# A minibinder against a coral Apple domain

The starting design is a 94-residue minibinder that has no reliably modelled position on its target, an Apple domain-containing protein from stony corals (Scleractinia). All structures and outcomes here come from computation, and none has been measured in an experiment.

Target sequence: MVLTCRFPVLLTLCQMFSGLIAQHCSRQVSVYEMMLQRHIFKILIVETSNTLECLTACNDEKRCQSFNFVVSKNICEMNNRTKEARPEDFVLDSDRYYYGRVRNRVPLGSIPELPAESCKEIKASEGEQAVSGNYWFKSNLPKYAVLVHCDMKTEGKA

Starting design: MLEKRLEKLSPEKREQMLEFARNLAEFIKQKKGTGYIIEIYLDEDDNKLEVTITYNGKKIEDPELSEENLLKKVGAPLKELGIDIIKIVVKQKQ

Structure prediction before any mutation:
Amino acid sequence: MVLTCRFPVLLTLCQMFSGLIAQHCSRQVSVYEMMLQRHIFKILIVETSNTLECLTACNDEKRCQSFNFVVSKNICEMNNRTKEARPEDFVLDSDRYYYGRVRNRVPLGSIPELPAESCKEIKASEGEQAVSGNYWFKSNLPKYAVLVHCDMKTEGKA
Amino acid sequence: MLEKRLEKLSPEKREQMLEFARNLAEFIKQKKGTGYIIEIYLDEDDNKLEVTITYNGKKIEDPELSEENLLKKVGAPLKELGIDIIKIVVKQKQ
């Protein structure tokens, strides 16, 4: 679909032209010529498939939040963050497109294998669905996560 | 089980590791063609790269895709990038 995901500029125009349609395009979650850098935890090299094998593998991986697909190489780069959680790392890359996970995505900080770095990050990642409660955070001990209370009424302040 | 995980790879070394992983995938695809799924896991906390090669259907006996040969092929270049732990697993898809 050309209007939905070909260029970041087109996504911006799509959003301006029709708010509901632009949101629906984003819900199909393919953003052409963009990637999330610095959060890749796993890559999958596929033979001839496009994003379908990546989507399936991401759906089977509980830490998968999104993926970058490398068009020239048929490589799926699975991220443990979404572009919403780390917008500073969402950058232009002409050989990739970004796919945000929609189905059965594990909320950031809800399991110890997917620890958050702040309550604000959880709020950004989960949006209006973020509720106050205990979340897993990365600790000073490697591979260790700790439970921290987030009060989402104050925008994720810990 | 203390691991070497206190020092993250620099962004430049991380990209070199990813590019090396992509090139390994091209090498494997060149030798085998179809029926293989290649997964590469990056554990930046441990400077560890795990490669899993999964066959769809019957395993093809190719000495160039043995765990030993792949480790020999990738081991020296990865050590130049400062990766001390390399694990290669070959398995059949269930």

Each trial mutates the working design, the best one so far, and is compared with it.

## The first strand and a loop

Trial 1, Tyr41Asp in the binder's first strand, is predicted to bind better and becomes the working design. The tyrosine had no dependable contacts to compare, but Asp41 rests against target Lys42 and forms salt bridges with it and with target Arg63. A small acidic side chain plausibly suits this pair of positive charges.

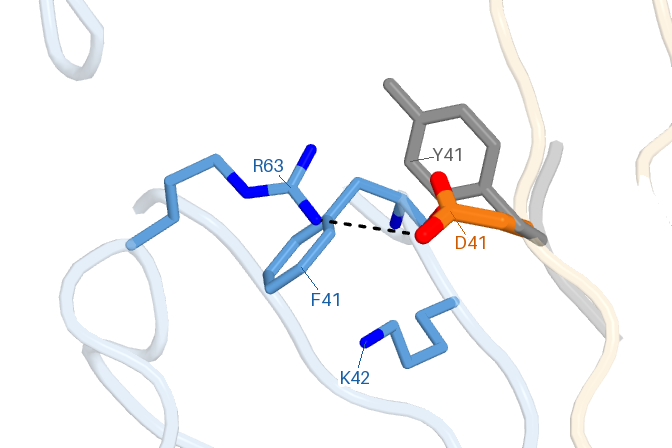
Tyr41Asp with target Phe41, Lys42 and Arg63; close-ups show the old side chain in gray, the new in orange and target residues in blue. These views use one predicted model apiece and draw its polar contacts as dashes; the discussion ignores those that don't recur across predictions.

Trial 2 makes the loop mutation Asp62Asn, and computed binding goes up, so it is kept. A negative charge disappears, but neither residue touches the target consistently, and the contacts leave the gain unexplained.

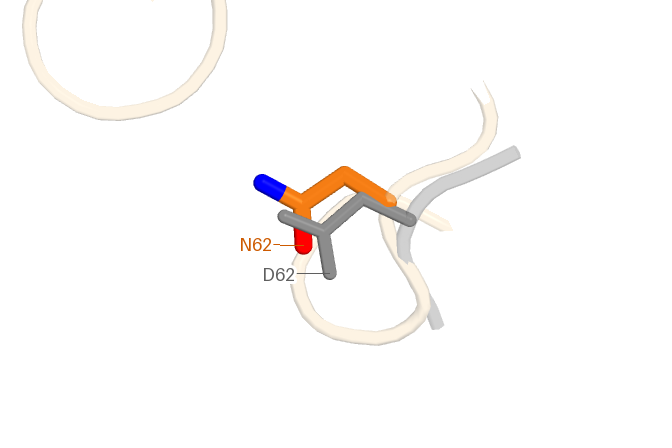
Asp62Asn, with no target residue near enough to draw.

## The first helix and the strands

Trial 3, Arg22Lys/Tyr55Leu, gives a better predicted binder and is carried forward. Arg22, in the first helix, lay against target Ile43 and Ile75 and paired with target Glu77, but also sat near the like-charged target Arg96. Lys22 only grazes target Ile45. Position 55, in the second strand, makes no lasting contact either way.

The binder also shifts. Its Glu15 gains a salt bridge to target Arg96, while its Arg14 meets target Met35 and itself approaches Arg96. Binder Arg14 loses a hydrogen bond to the backbone of target Ile40, and binder Leu18 and Ala25 lose packing against target Ile40 and Ile45, respectively. The new seating may explain the gain, but neither mutation can be credited alone.

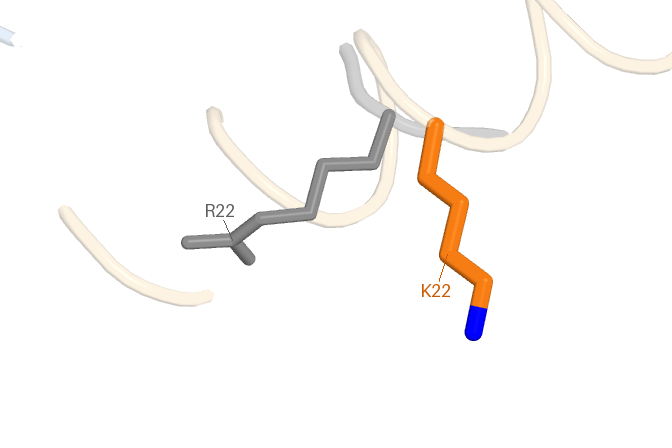
Arg22Lys, with the old binder laid onto the new pose and no target residue close enough to show.

With Ile38Arg, trial 4 is predicted to bind far worse and is discarded. Binder Ile38, in the first strand, both lay against target Ile45 and shared a backbone hydrogen bond with it. With arginine, the model no longer places the binder with any certainty. Isoleucine favors strands and offers a nonpolar surface, so a long, charged replacement probably disrupts both the pairing and the packing.

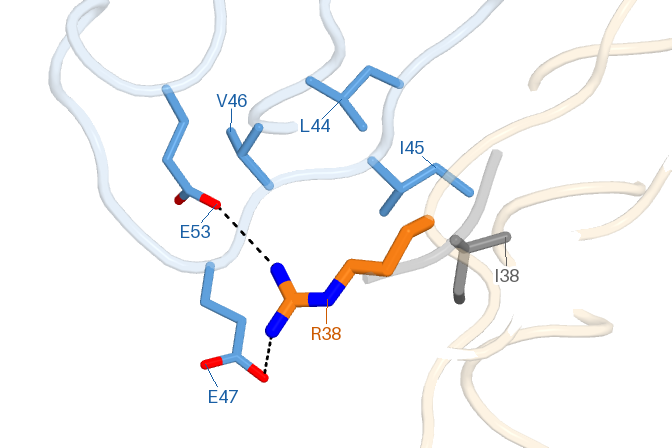
Ile38Arg beside target Leu44, Ile45, Val46, Glu47 and Glu53.

In trial 5, Gly35Ala/Leu42Val, computed binding goes down sharply, and the pair is dropped. The backbone of binder Gly35, in the loop before the first strand, hydrogen-bonded to target Glu47, which alanine only brushes. At the strand's other end, Val42 keeps the packing and backbone bond with target Phe41 but loses leucine's contact with target Ile40. Binder Leu18 also leaves target Val70 and Lys73, and binder Tyr36 stops packing against Glu47. The loss of glycine's flexibility, leucine's reach or both could be responsible.

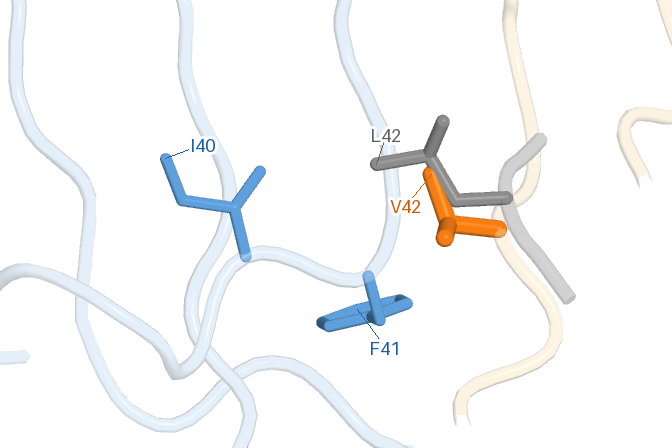
Leu42Val next to target Ile40 and Phe41.

Trial 6, Thr34Ser/Asn56Lys, is predicted to bind better and becomes the working design. Loop position 34 skims target Glu47 before and after. In the second strand, Asn56 had no regular partner, whereas Lys56 just reaches target Glu53. Charge attraction may help, but no salt bridge appears, and binder Tyr36 loses a backbone hydrogen bond with Glu47. The contacts offer no clear explanation.

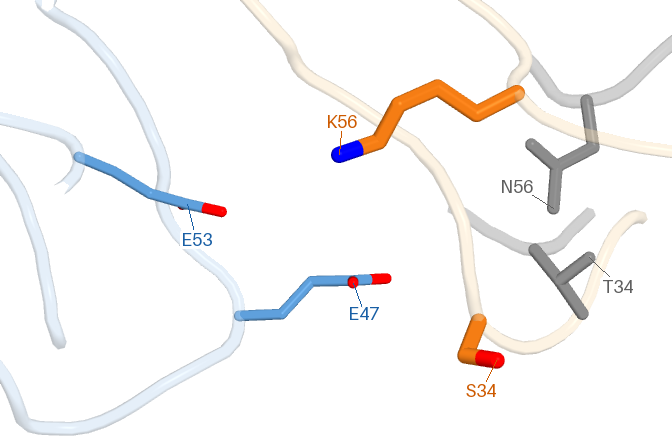
Thr34Ser/Asn56Lys with target Glu47 and Glu53.

## Along the helix and its neighbors

Leu9Tyr, trial 7, yields a poorer predicted binder and is set aside. Leu9, in the loop before the first helix, lightly touched target Arg38 and Ile40, and tyrosine keeps only the Arg38 contact. The ring may fit less well here, though such faint contacts are thin evidence.

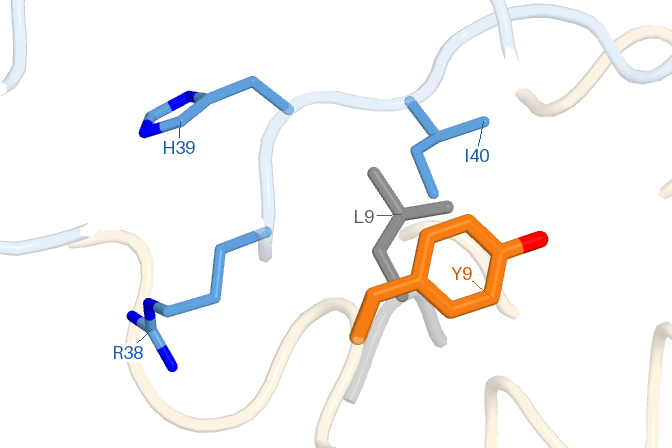
Leu9Tyr near target Arg38, His39 and Ile40.

Computed binding goes down with Glu15Trp in trial 8, so the glutamate stays. Its salt bridge from the helix to target Arg96 vanishes, and tryptophan finds no steady partner. Binder Leu18 also loses target Ile43, and binder Glu39 loses its salt bridge to target Lys42. Charge pairing seems more useful here than bulk, perhaps because it holds the helix in place.

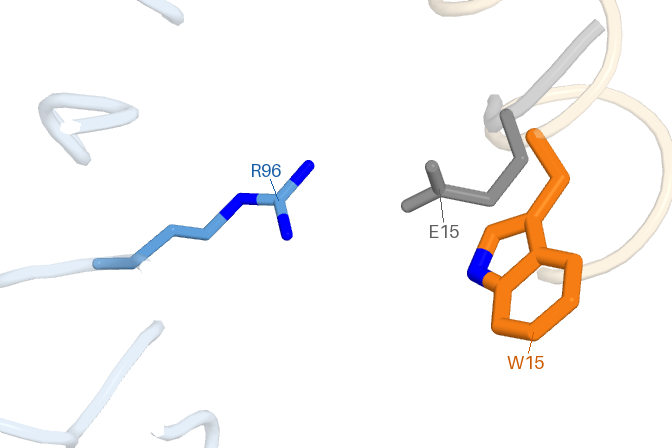
Glu15Trp with target Arg96.

Trial 9, Pro11Ala/Asp41Thr, is predicted to bind worse and is not kept. Pro11, in the helix, grazed target Gln37 and Arg38, contacts that alanine lacks. Neutral Thr41 gives up both of aspartate's salt bridges and only skims target Phe41 and Lys42, while binder Leu42 stops packing against Phe41. The missing acid is the likelier cause given trial 1, although the proline may contribute.

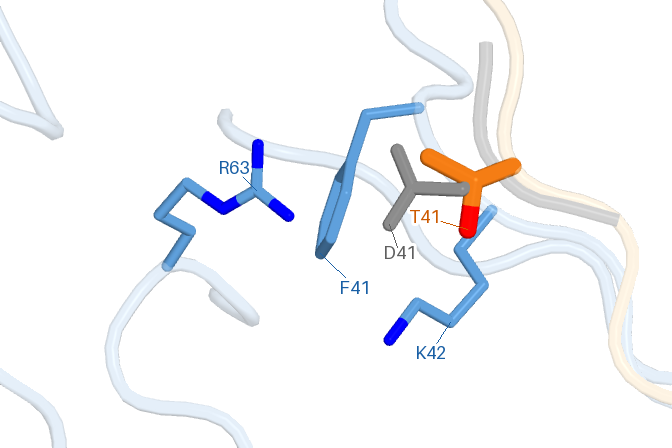
Asp41Thr with target Phe41, Lys42 and Arg63.

Ser10Thr/Met17Leu makes trial 10 a better predicted binder, and both mutations carry forward. In the loop, Thr10 loses serine's faint contact with target Arg38. In the helix, Leu17 lies against target Ile43 just as methionine did. Leucine is less flexible and suits helices, so it may make the same contact at lower cost, but this trial cannot separate the two mutations.

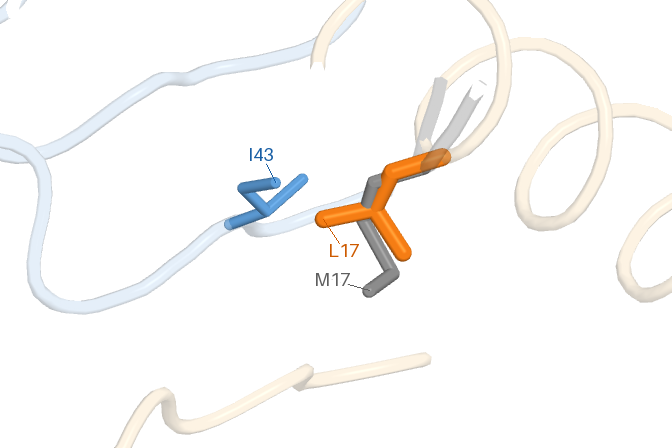
Met17Leu against target Ile43.

## Where helix and strand meet the target

Trial 11, Ala25Ser/Ile37Thr, leaves computed binding about the same, and the working design stands. Helix position 25 grazes target Ile45 either way. In the strand, Thr37 trades isoleucine's packing against target Val46 for light contacts with target Leu44, Ile45 and Glu53. Binder Asp45 gains a salt bridge to target Lys138 and binder Glu15 moves away from the like-charged target Asp93, while binder Glu39 loses its bridge to target Lys42. These changes may cancel.

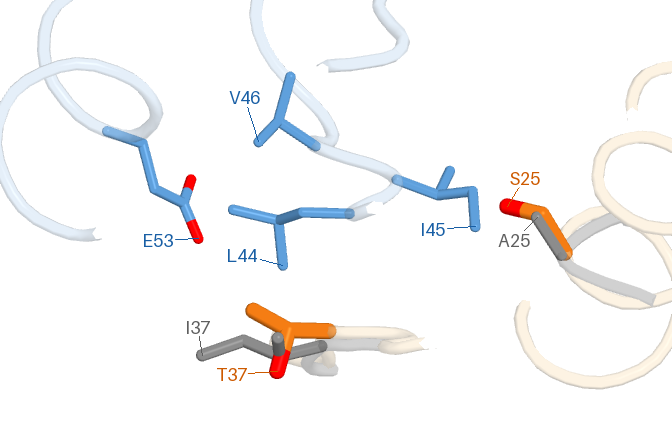
Ala25Ser/Ile37Thr with target Leu44, Ile45, Val46 and Glu53.

Trial 12, Arg14Asn/Glu39Arg, is predicted to bind about as well as the working design and is not adopted. Binder Arg14 lay against target Met35 and Ile40 but close to the positive target Arg96, whereas Asn14 hydrogen-bonds to target Glu77. Binder Glu39 paired with target Lys42 and touched target Leu44, while Arg39 simply rests against Lys42. Binder Pro11 gains packing with target Gln37, but binder Leu18 loses target Lys73 and binder Asp41 loses its bridge to target Arg63. Relief of repulsion in the helix might offset the lost salt bridges.

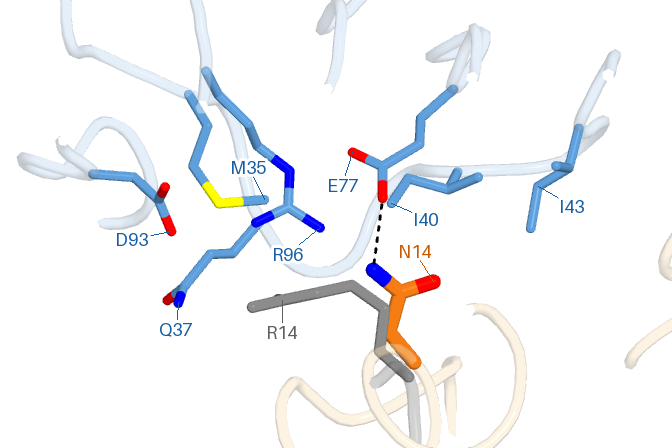
Arg14Asn among target Met35, Gln37, Ile40, Ile43, Glu77, Asp93 and Arg96.

## The N-terminal loop and the strand's middle

The reversion Thr10Ser, trial 13, makes no real difference to computed binding, so threonine remains. Neither residue holds a contact with the target. Since Leu17 is still present, this points to Met17Leu as the source of the gain in trial 10.

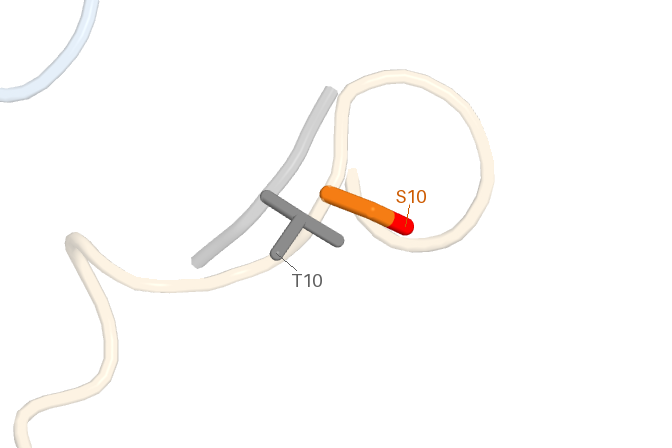
Thr10Ser, with no target residue within drawing range.

Trial 14, Leu6Ser, is a much poorer predicted binder and is rejected. Binder Leu6 had no consistent target contact, serine just brushes target Arg38, and binder Leu18 loses target Val70. These small changes hardly account for the drop. Leucine may support the binder's own fold and so help position the helix.

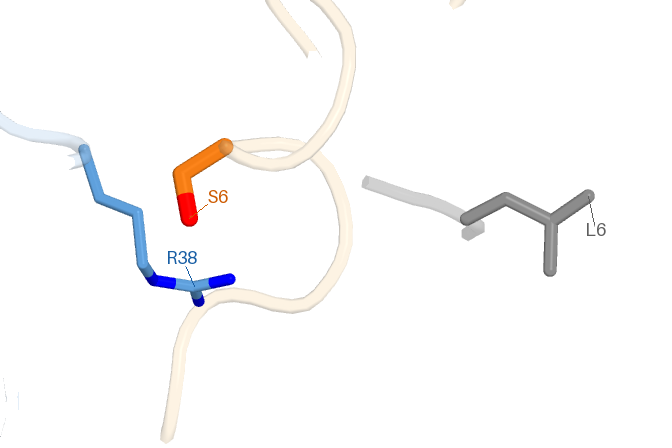
Leu6Ser near target Arg38, with the old binder laid onto the new pose.

For trial 15, Glu7Asp/Ile38Lys, computed binding goes down steeply, and the working design is unchanged. Loop residue Glu7 had no settled partner, whereas Ile38 provided the packing and backbone bond with target Ile45. The model again cannot settle on a placement. Position 38 is the likely cause, since a long, positive side chain there had this effect by itself in trial 4.

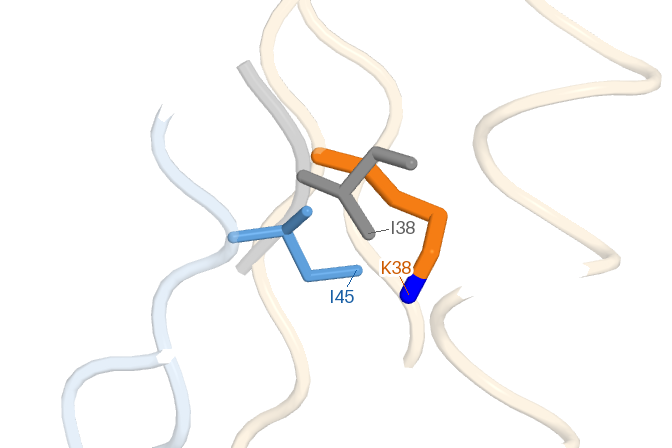
Ile38Lys beside target Ile45.

## The resulting interface

The best design is the one from trial 10, carrying Ser10Thr/Met17Leu/Arg22Lys/Thr34Ser/Tyr41Asp/Tyr55Leu/Asn56Lys/Asp62Asn. It is predicted to bind far better than the start, and its interface is modelled with confidence.

Final design: MLEKRLEKLTPEKREQLLEFAKNLAEFIKQKKGSGYIIEIDLDEDDNKLEVTITLKGKKIENPELSEENLLKKVGAPLKELGIDIIKIVVKQKQ

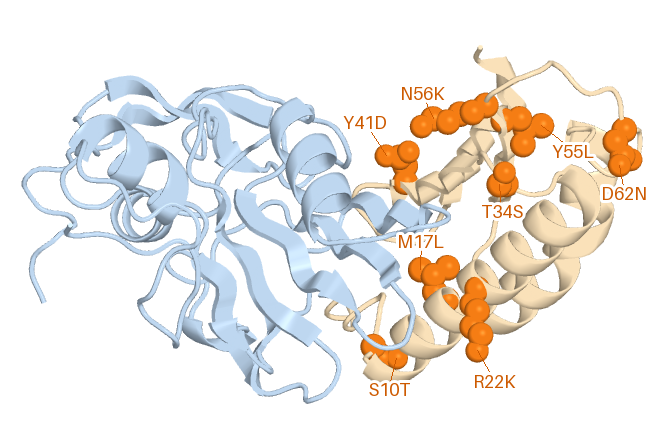
The whole final complex, with the target pale blue, the binder pale orange and side chains that differ from the start as orange spheres.

The predictions favor a binder that pairs a strand with the target's and lays a helix alongside. Binder positions 38, 40 and 42 make backbone hydrogen bonds with target Ile45, Ile43 and Phe41. Nonpolar side chains suit this surface: isoleucine at 38 and leucine at 42 in the strand, with Leu17, Leu18 and Ala21 in the helix covering target Ile43, Ile45, Val70 and Ile75. Acids are favored at binder position 41, facing target Lys42 and Arg63, and at 15, facing target Arg96. Positions 10, 14, 25, 37 and 39 appear more tolerant, though most were changed only in pairs.

The predictions argue against a long, positive residue at binder position 38, removing the acid at 15 or 41, tyrosine at 9, and replacing Gly35 and Leu42 together with alanine and valine. They also favor keeping Leu6, even though it makes no steady contact with the target.